Side-chain substitutions in a nanobody against ribonuclease VapC

The target was bacterial ribonuclease VapC: MRFLLDTCVLSELLRAVPAQPVVDWIAAQEEVDLCISVLTVGEIHKGAEKVSDPARRTKIRKWLERDLTERFYGRILPIDIQVARVWGTVQAKAEANGRPMPAIDGLIAATAIAHDLTVVTRNTRDMEISGVSLLNPWTS

The starting nanobody, numbered sequentially along its chain, was: QLQLVESGGGLVQAGGSLRLSCTASGSAYAMGWFRQGPGKEREFVAVILRNGGTIYYVDSVKGRFTISRDNAKNTLYLQMNSLKSEDTAVYYCAAGWFGYDNFHYWGKGTRVTVSS

Computed backbone of the complex, before any changes:
Amino acid sequence: MRFLLDTCVLSELLRAVPAQPVVDWIAAQEEVDLCISVLTVGEIHKGAEKVSDPARRTKIRKWLERDLTERFYGRILPIDIQVARVWGTVQAKAEANGRPMPAIDGLIAATAIAHDLTVVTRNTRDMEISGVSLLNPWTS
Amino acid sequence: QLQLVESGGGLVQAGGSLRLSCTASGSAYAMGWFRQGPGKEREFVAVILRNGGTIYYVDSVKGRFTISRDNAKNTLYLQMNSLKSEDTAVYYCAAGWFGYDNFHYWGKGTRVTVSS
Repeated sequence: MRFLLDTCVLSELLRAVPAQPVVDWIAAQEEVDLCISVLTVGEIHKGAEKVSDPARRTKIRKWLERDLTERFYGRILPIDIQVARVWGTVQAKAEANGRPMPAIDGLIAATAIAHDLTVVTRNTRDMEISGVSLLNPWTS
Repeated sequence: QLQLVESGGGLVQAGGSLRLSCTASGSAYAMGWFRQGPGKEREFVAVILRNGGTIYYVDSVKGRFTISRDNAKNTLYLQMNSLKSEDTAVYYCAAGWFGYDNFHYWGKGTRVTVSS
């Protein structure tokens, strides 16, 4: 595992016309190198629950339960005590510099740091203070 | 841009067999077949995921059609046996990155005509 995919990457790939650089980047990767956080699963589920169209909501739920979970089986990283300790260290540094991260971003960065991973995201600025390795496939 | 090129369509008598192929210009997680019969909307036929272990068929083709893929060649196959006149359609190859109903790339199609 080399890359922790942020929610925005998965959301992009679900669009009718996803950004070509994102599609090309993911197509070039080995499946075993890609992982996601349990928080990303939660964020997609939250997004699905907010969809007003019942047919679209059901489609996203089925995709999450069947396709996403099966694809990433064994590569969905939990928030465990190792991650929580790293998060405490990273968030304290961010707060000391007057740049606190949003909680989910801080936990994503901490997960990646704990597992020596690169976070793949569009919003690299939100996590820069953490010192995590970052890659933006929209611009690469 | 992922490009998909179908081949193997043609005229076949009812009860016969035909094998469709689709060559992709790169890899995709999900690949599948759709078809559009005369005066009908495009309908799902079958999908196979990259791991080969997840396969879905529309009920009307179960037991008669077999989807497979060769990931090394980026090629998708549809073996169609016991063909019926209602299988007459343009068959489209499709590819996507997640799930069985999220396809972003489409071929131009190959025509299959089943005569009685």

Every structure and every judgment of binding below came from computation rather than experiment.

In trial 1, T54I/Y56H/G99N/N102D was predicted to be detrimental to binding relative to the starting design. Nanobody Tyr56 had hydrogen-bonded to target Arg66, and nanobody Asn102 to the backbone of target Leu13, while the other two positions had made little contact. The variant could not be placed reliably, so loss of those bonds was only a possible explanation.

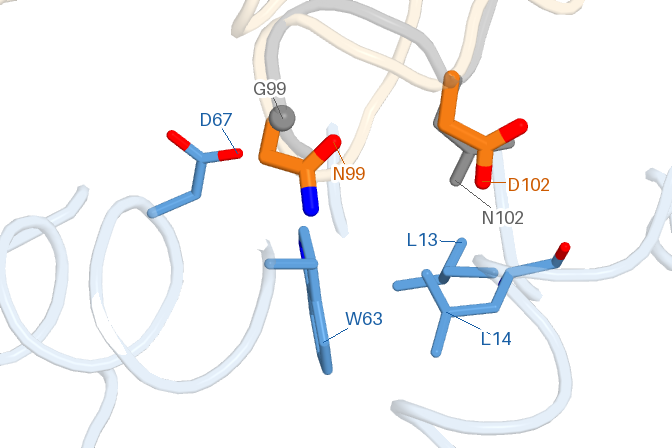
N102D and G99N are laid onto the earlier pose near target Leu13, Leu14, Trp63 and Asp67, with old side chains gray, new ones orange and target residues blue. In every panel, a dashed line is a polar contact in that particular model; the discussion ignores those that don't recur across predictions.

Trial 2 assessed Y56W/F98P/G99Y/Y105N, whose modelled binding was far weaker than that of the current lead, still the starting design. Nanobody Phe98 had rested against target Leu10, Leu13, Leu14, Trp63 and Arg71. Proline may have distorted the nanobody loop, but with four mutations and no dependable pose, the cause remained open.

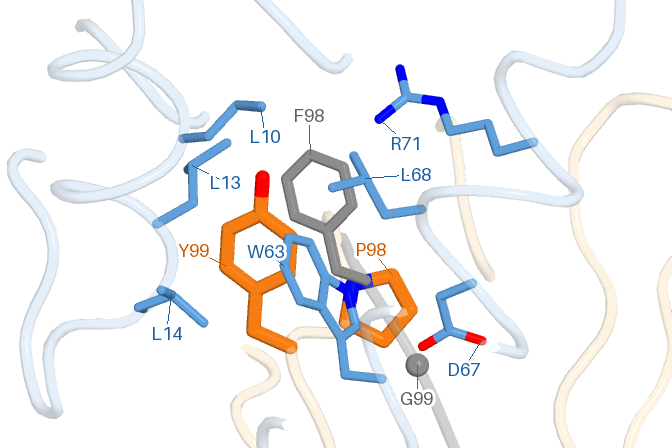
F98P and G99Y are shown near target Leu10, Leu13, Leu14 and Trp63.

In the F98M variant of trial 3, predicted recognition of the target was about equal to that of the current lead, which was retained. Methionine kept target Leu13, Leu14 and Trp63 as neighbors, lost Leu10 and Arg71, and hydrogen-bonded through its backbone to Trp63. An aromatic ring therefore seemed dispensable here.

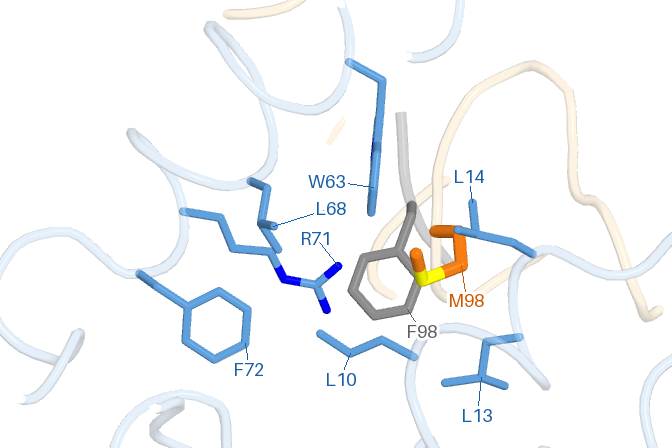
F98M is shown among target Leu10, Leu13, Leu14, Trp63 and Arg71.

Relative to the current lead, N51Y in trial 4 was expected to bind about the same. Asparagine had grazed target Glu70, whereas tyrosine lay against target Glu31. The new contact brought no evident benefit, and the mutation was left behind.

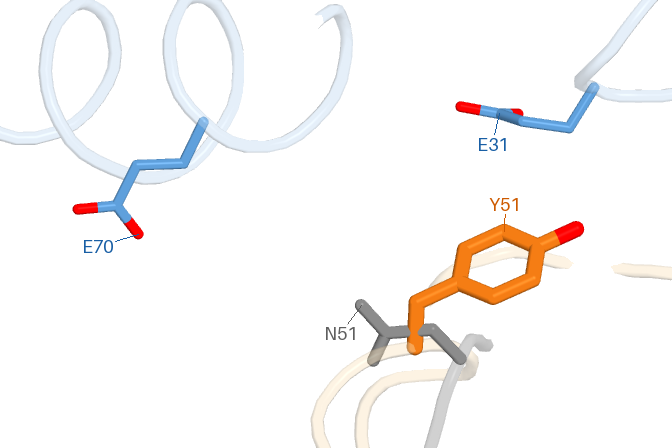
N51Y is shown with target Glu31 and Glu70.

In trial 5, T54K/W97I/F98L/Y105H was predicted to impair binding. Nanobody Trp97 had contacted target Leu13 and Ala27, and nanobody Tyr105 had covered target Val23. Shrinking both along with nanobody Phe98 plausibly reduced hydrophobic contact, although no reliable complex emerged to confirm it.

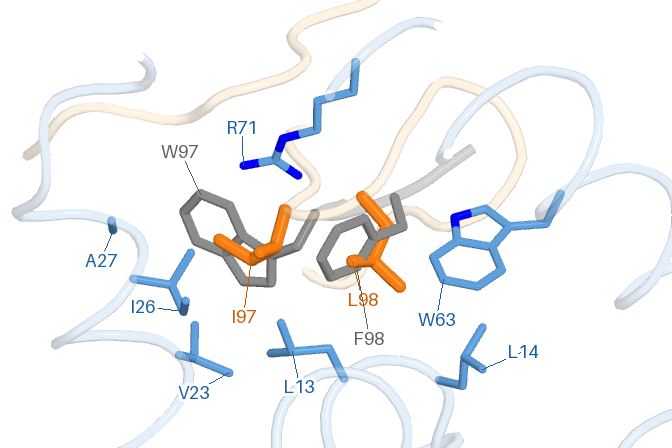
W97I and F98L are shown near target Leu13, Leu14, Ala27 and Trp63.

Trial 6 examined W97F/D101I/N102R/H104D, and its computed binding was weaker than that of the current lead. Nanobody Asn102 and His104 had both hydrogen-bonded to the backbone of target Leu13. Charged replacements may have been ill suited to the nonpolar surroundings of target Leu14 and Pro18, but the variant's placement was uncertain.

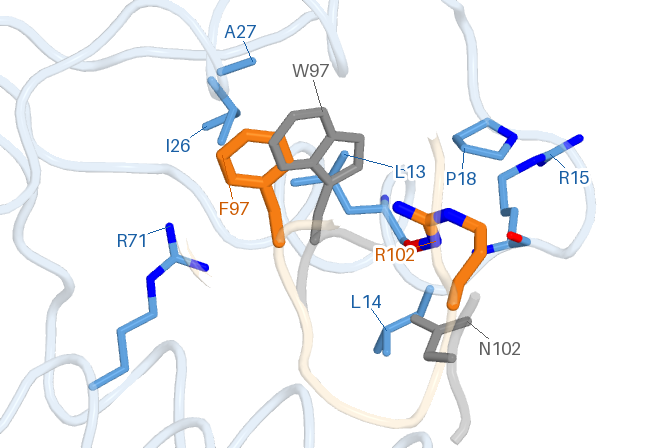
W97F and N102R are shown near target Leu13, Leu14, Ala27 and Arg71.

With A30S/N51T/W97F/D101I in trial 7, predicted recognition roughly matched that of the current lead, which stayed in place. Nanobody Phe97 touched target Leu13, Ile26 and Arg71 and preserved the bond from its own backbone to Arg71. Nanobody residue 101 exchanged target Lys59 for Trp63, while positions 30 and 51 remained peripheral. Tolerance of W97F/D101I here suggested that N102R, H104D or both had caused the preceding loss.

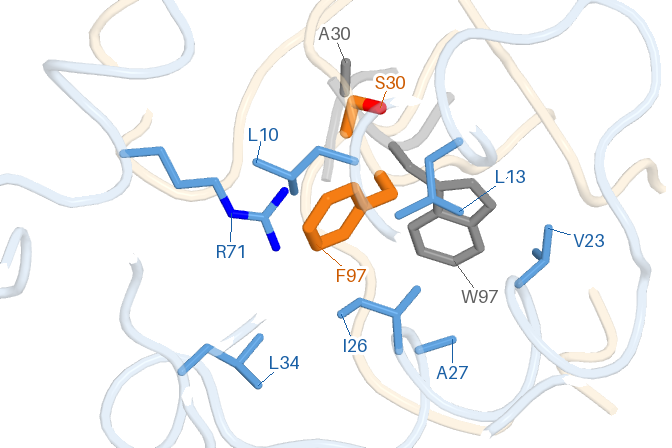
W97F and A30S are shown with target Leu13, Ile26, Ala27 and Arg71.

Relative to the current lead, F98G/H104W in trial 8 was expected to bind better. Nanobody Trp104 kept the hydrogen bond to the backbone of target Leu13 and spread its larger ring over Leu13, Pro18 and Val23, while glycine gave up nearly all the contacts of nanobody Phe98. The nanobody shifted, its Tyr29 bonding to target Glu31 and its Arg50 to the backbone of target Ala27. Neither mutation could be credited alone, and the pair became the current lead.

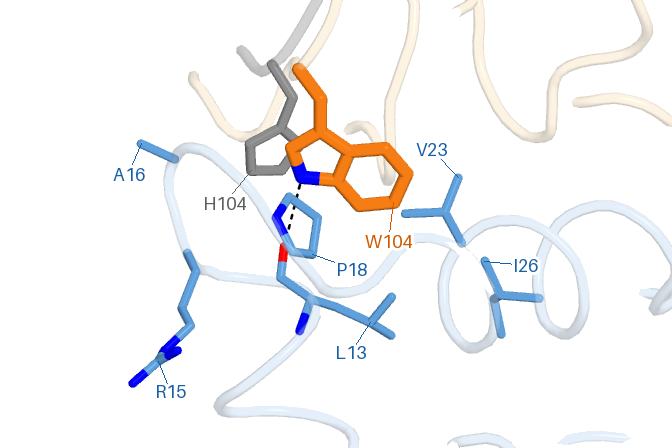
H104W is shown beside target Leu13, Pro18 and Val23.

In trial 9, W97F was predicted to be detrimental to binding. In the current lead, nanobody Trp97 had reached target Leu13, Ile26, Leu34, Arg71 and Phe72. Phenylalanine kept the backbone bond to Arg71 but lay against only Ile26 and Ala27, and the nanobody moved, losing the new bonds from its Tyr29 and Arg50. In this background, the larger ring apparently filled the hydrophobic site better.

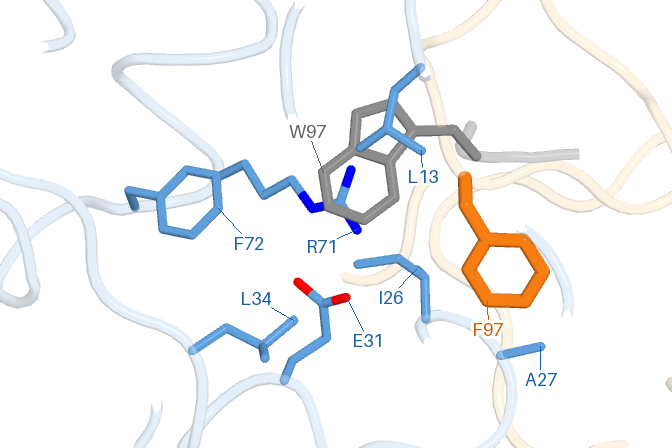
W97F is shown among target Leu13, Ile26, Ala27, Leu34, Arg71 and Phe72.

Trial 10 assessed Y29N/L49R/W97V/G98N, whose modelled binding was far weaker than that of the current lead. Nanobody Tyr29 and Leu49 had both contacted target Glu31, and valine was probably too short to span the site occupied by nanobody Trp97. Without a trustworthy pose, these effects could not be separated.

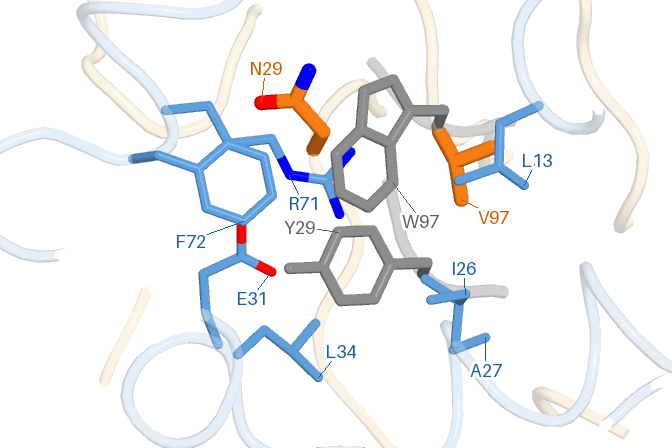
W97V and Y29N are shown near target Ile26, Ala27, Glu31 and Leu34.

In the G98L variant of trial 11, predicted recognition was poorer than in the current lead. Glycine had only brushed target Arg71, whereas leucine reached target Leu14. However, the nanobody shifted and lost the hydrogen bonds from its Tyr29 and Arg50. Having no side chain at position 98 may have allowed a better overall fit.

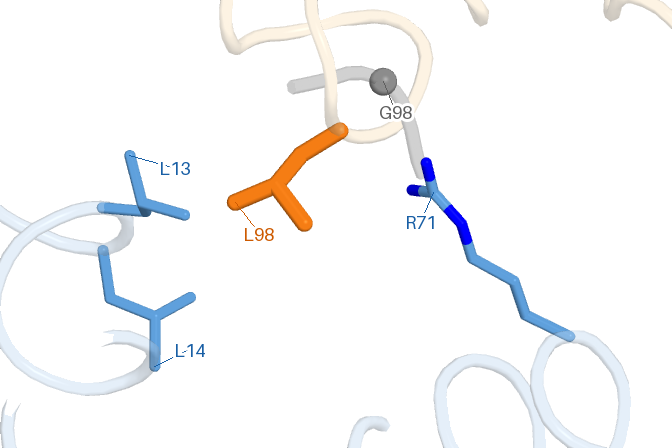
G98L is shown with target Leu13, Leu14 and Arg71.

Relative to the current lead, W97L/G98F/D101I/W104F in trial 12 was expected to bind far worse. It shrank both nanobody tryptophans that had flanked target Leu13, removed the side-chain hydrogen-bond donor at position 104 and restored bulk at 98. Any of these could have contributed, and no convincing pose was obtained.

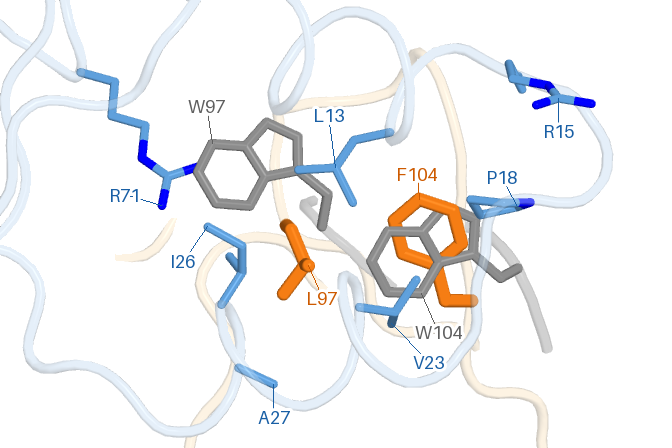
W97L and W104F are shown near target Leu13, Pro18, Val23 and Ile26.

In trial 13, W97F/D101V/F103Y/W104F was predicted to be severely detrimental. Nanobody Asp101 and Phe103 had made little or no contact, so the two tryptophan replacements were the likelier causes. Phenylalanine offered less surface and no ring NH for the backbone of target Leu13, though the variant's own contacts could not be established.

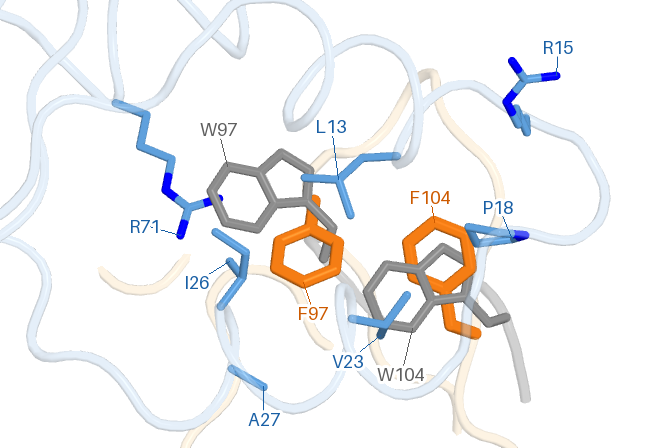
W97F and W104F are shown near target Leu13, Pro18, Ile26 and Arg71.

Trial 14 examined Y105F, and its computed binding was far stronger than that of the current lead. Tyrosine had hydrogen-bonded to target Gln20, whereas the ring without its hydroxyl settled on target Val23. Neighboring nanobody Trp104 also gained contact with target Ile26 and a bond to the backbone of target Arg15. Nonpolar packing seemed worth more here than the lost polar contact, and this variant became the current lead.

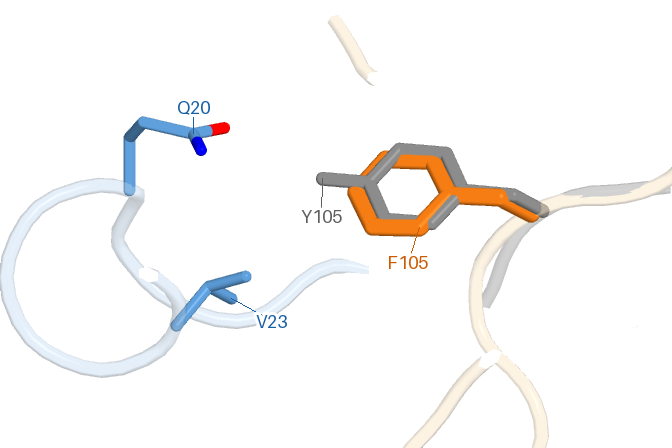
Y105F is shown with target Gln20 and Val23.

With A30S/R50L/W97F/W104H in trial 15, predicted recognition improved over the current lead. Nanobody Leu50 lay against target Glu31, giving up arginine's bond to the backbone of target Ala27, and nanobody Ser30 made no lasting contact. Nanobody Phe97 and His104 reached fewer residues than the tryptophans had, but kept their respective hydrogen bonds to target Arg71 and Leu13. The pose shifted, carrying nanobody Tyr29 from target Glu31 to a hydrogen bond with Asp67 and contact with Arg71. Since W97F alone had been unfavorable earlier, the gain probably depended on the combination. All four mutations were carried forward.

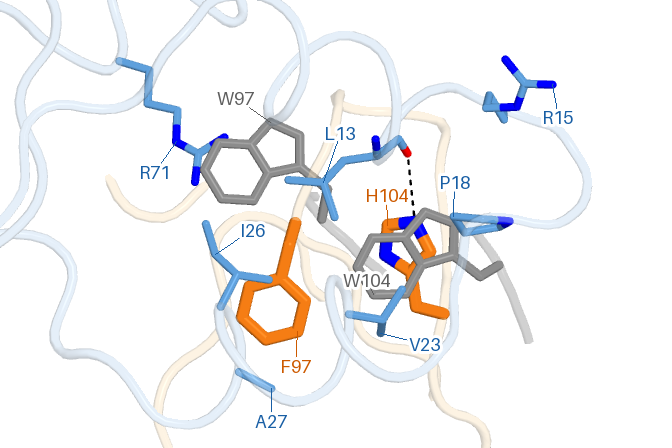
W97F and W104H are shown near target Leu13, Pro18, Val23, Ile26 and Arg71.

Relative to the current lead, L50W/H104N in trial 16 was expected to bind far worse. Nanobody Trp50 kept target Glu31 and added Val32, but nanobody Asn104 lost histidine's bond to target Leu13 and its close packing against Leu13, Pro18 and Val23. Nanobody Phe105 also lost target Ala27. The contacts pointed to the smaller residue at 104, although that mutation was not tested alone.

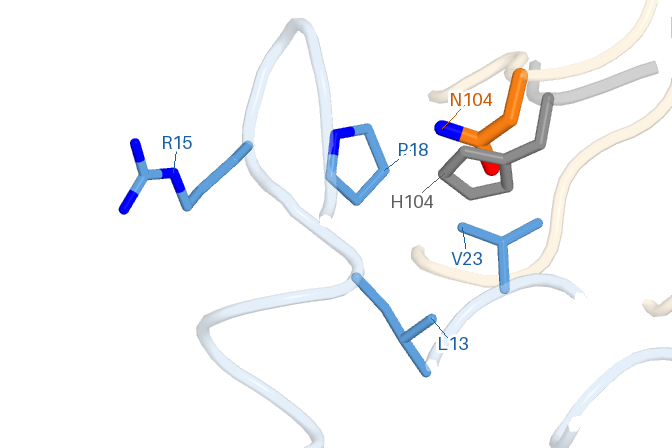
H104N is shown with target Leu13, Arg15, Pro18 and Val23.

In trial 17, N51S/G98F/Y100R/H104F was predicted to be strongly detrimental. Nanobody Tyr100 had lain along target Arg66, where arginine now brought like charges together. Nanobody Phe104 lost the hydrogen bond to target Leu13 and retained only Pro18, while nanobody Ser51 made no steady contact. Although nanobody Phe98 packed extensively, the pose moved and nanobody Tyr29 lost target Asp67. Several penalties probably combined.

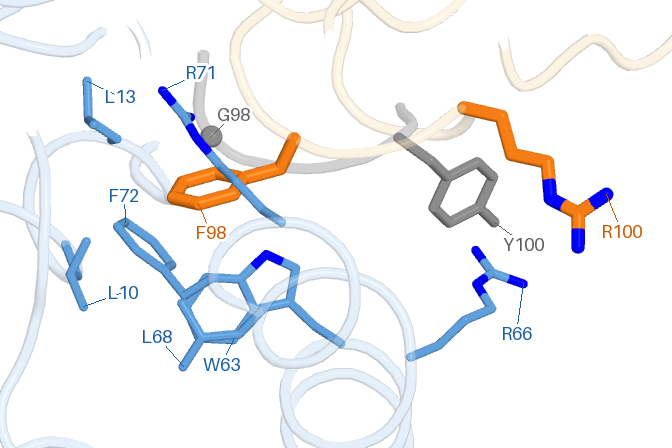
G98F and Y100R are shown near target Leu10, Leu13, Trp63, Arg66 and Arg71.

The best design overall came from trial 15. It carried A30S/R50L/W97F/F98G/Y105F and was predicted to bind far better than the starting nanobody: QLQLVESGGGLVQAGGSLRLSCTASGSAYSMGWFRQGPGKEREFVAVILLNGGTIYYVDSVKGRFTISRDNAKNTLYLQMNSLKSEDTAVYYCAAGFGGYDNFHFWGKGTRVTVSS

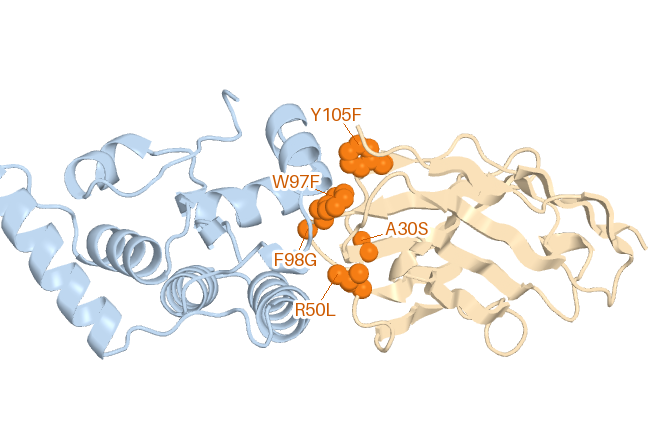
The whole final complex is shown with the target pale blue, the nanobody pale orange and side chains that differ from the start as orange spheres.

The predictions favored a nanobody that covered target Leu13, Pro18, Val23, Ile26 and Ala27 with aromatic side chains at its positions 97, 104 and 105. Position 104 did best with a ring able to donate a hydrogen bond, either histidine or tryptophan, and position 105 with phenylalanine. Position 97 accepted tryptophan or phenylalanine depending on the accompanying mutations, with glycine preferred beside it at 98. Around this core, nanobody Tyr29 hydrogen-bonded to target Asp67, nanobody Tyr56 and Tyr100 engaged target Arg66, and the nanobody backbone at 97, 98 and 100 bonded to target Arg71, Trp63 and Asp67, respectively.

The predictions disfavored restoring bulk at nanobody position 98. On the less certain evidence of combined mutations, they also disfavored aliphatic residues at 97, aspartate, asparagine or phenylalanine at 104, and a positive charge at 100 beside target Arg66.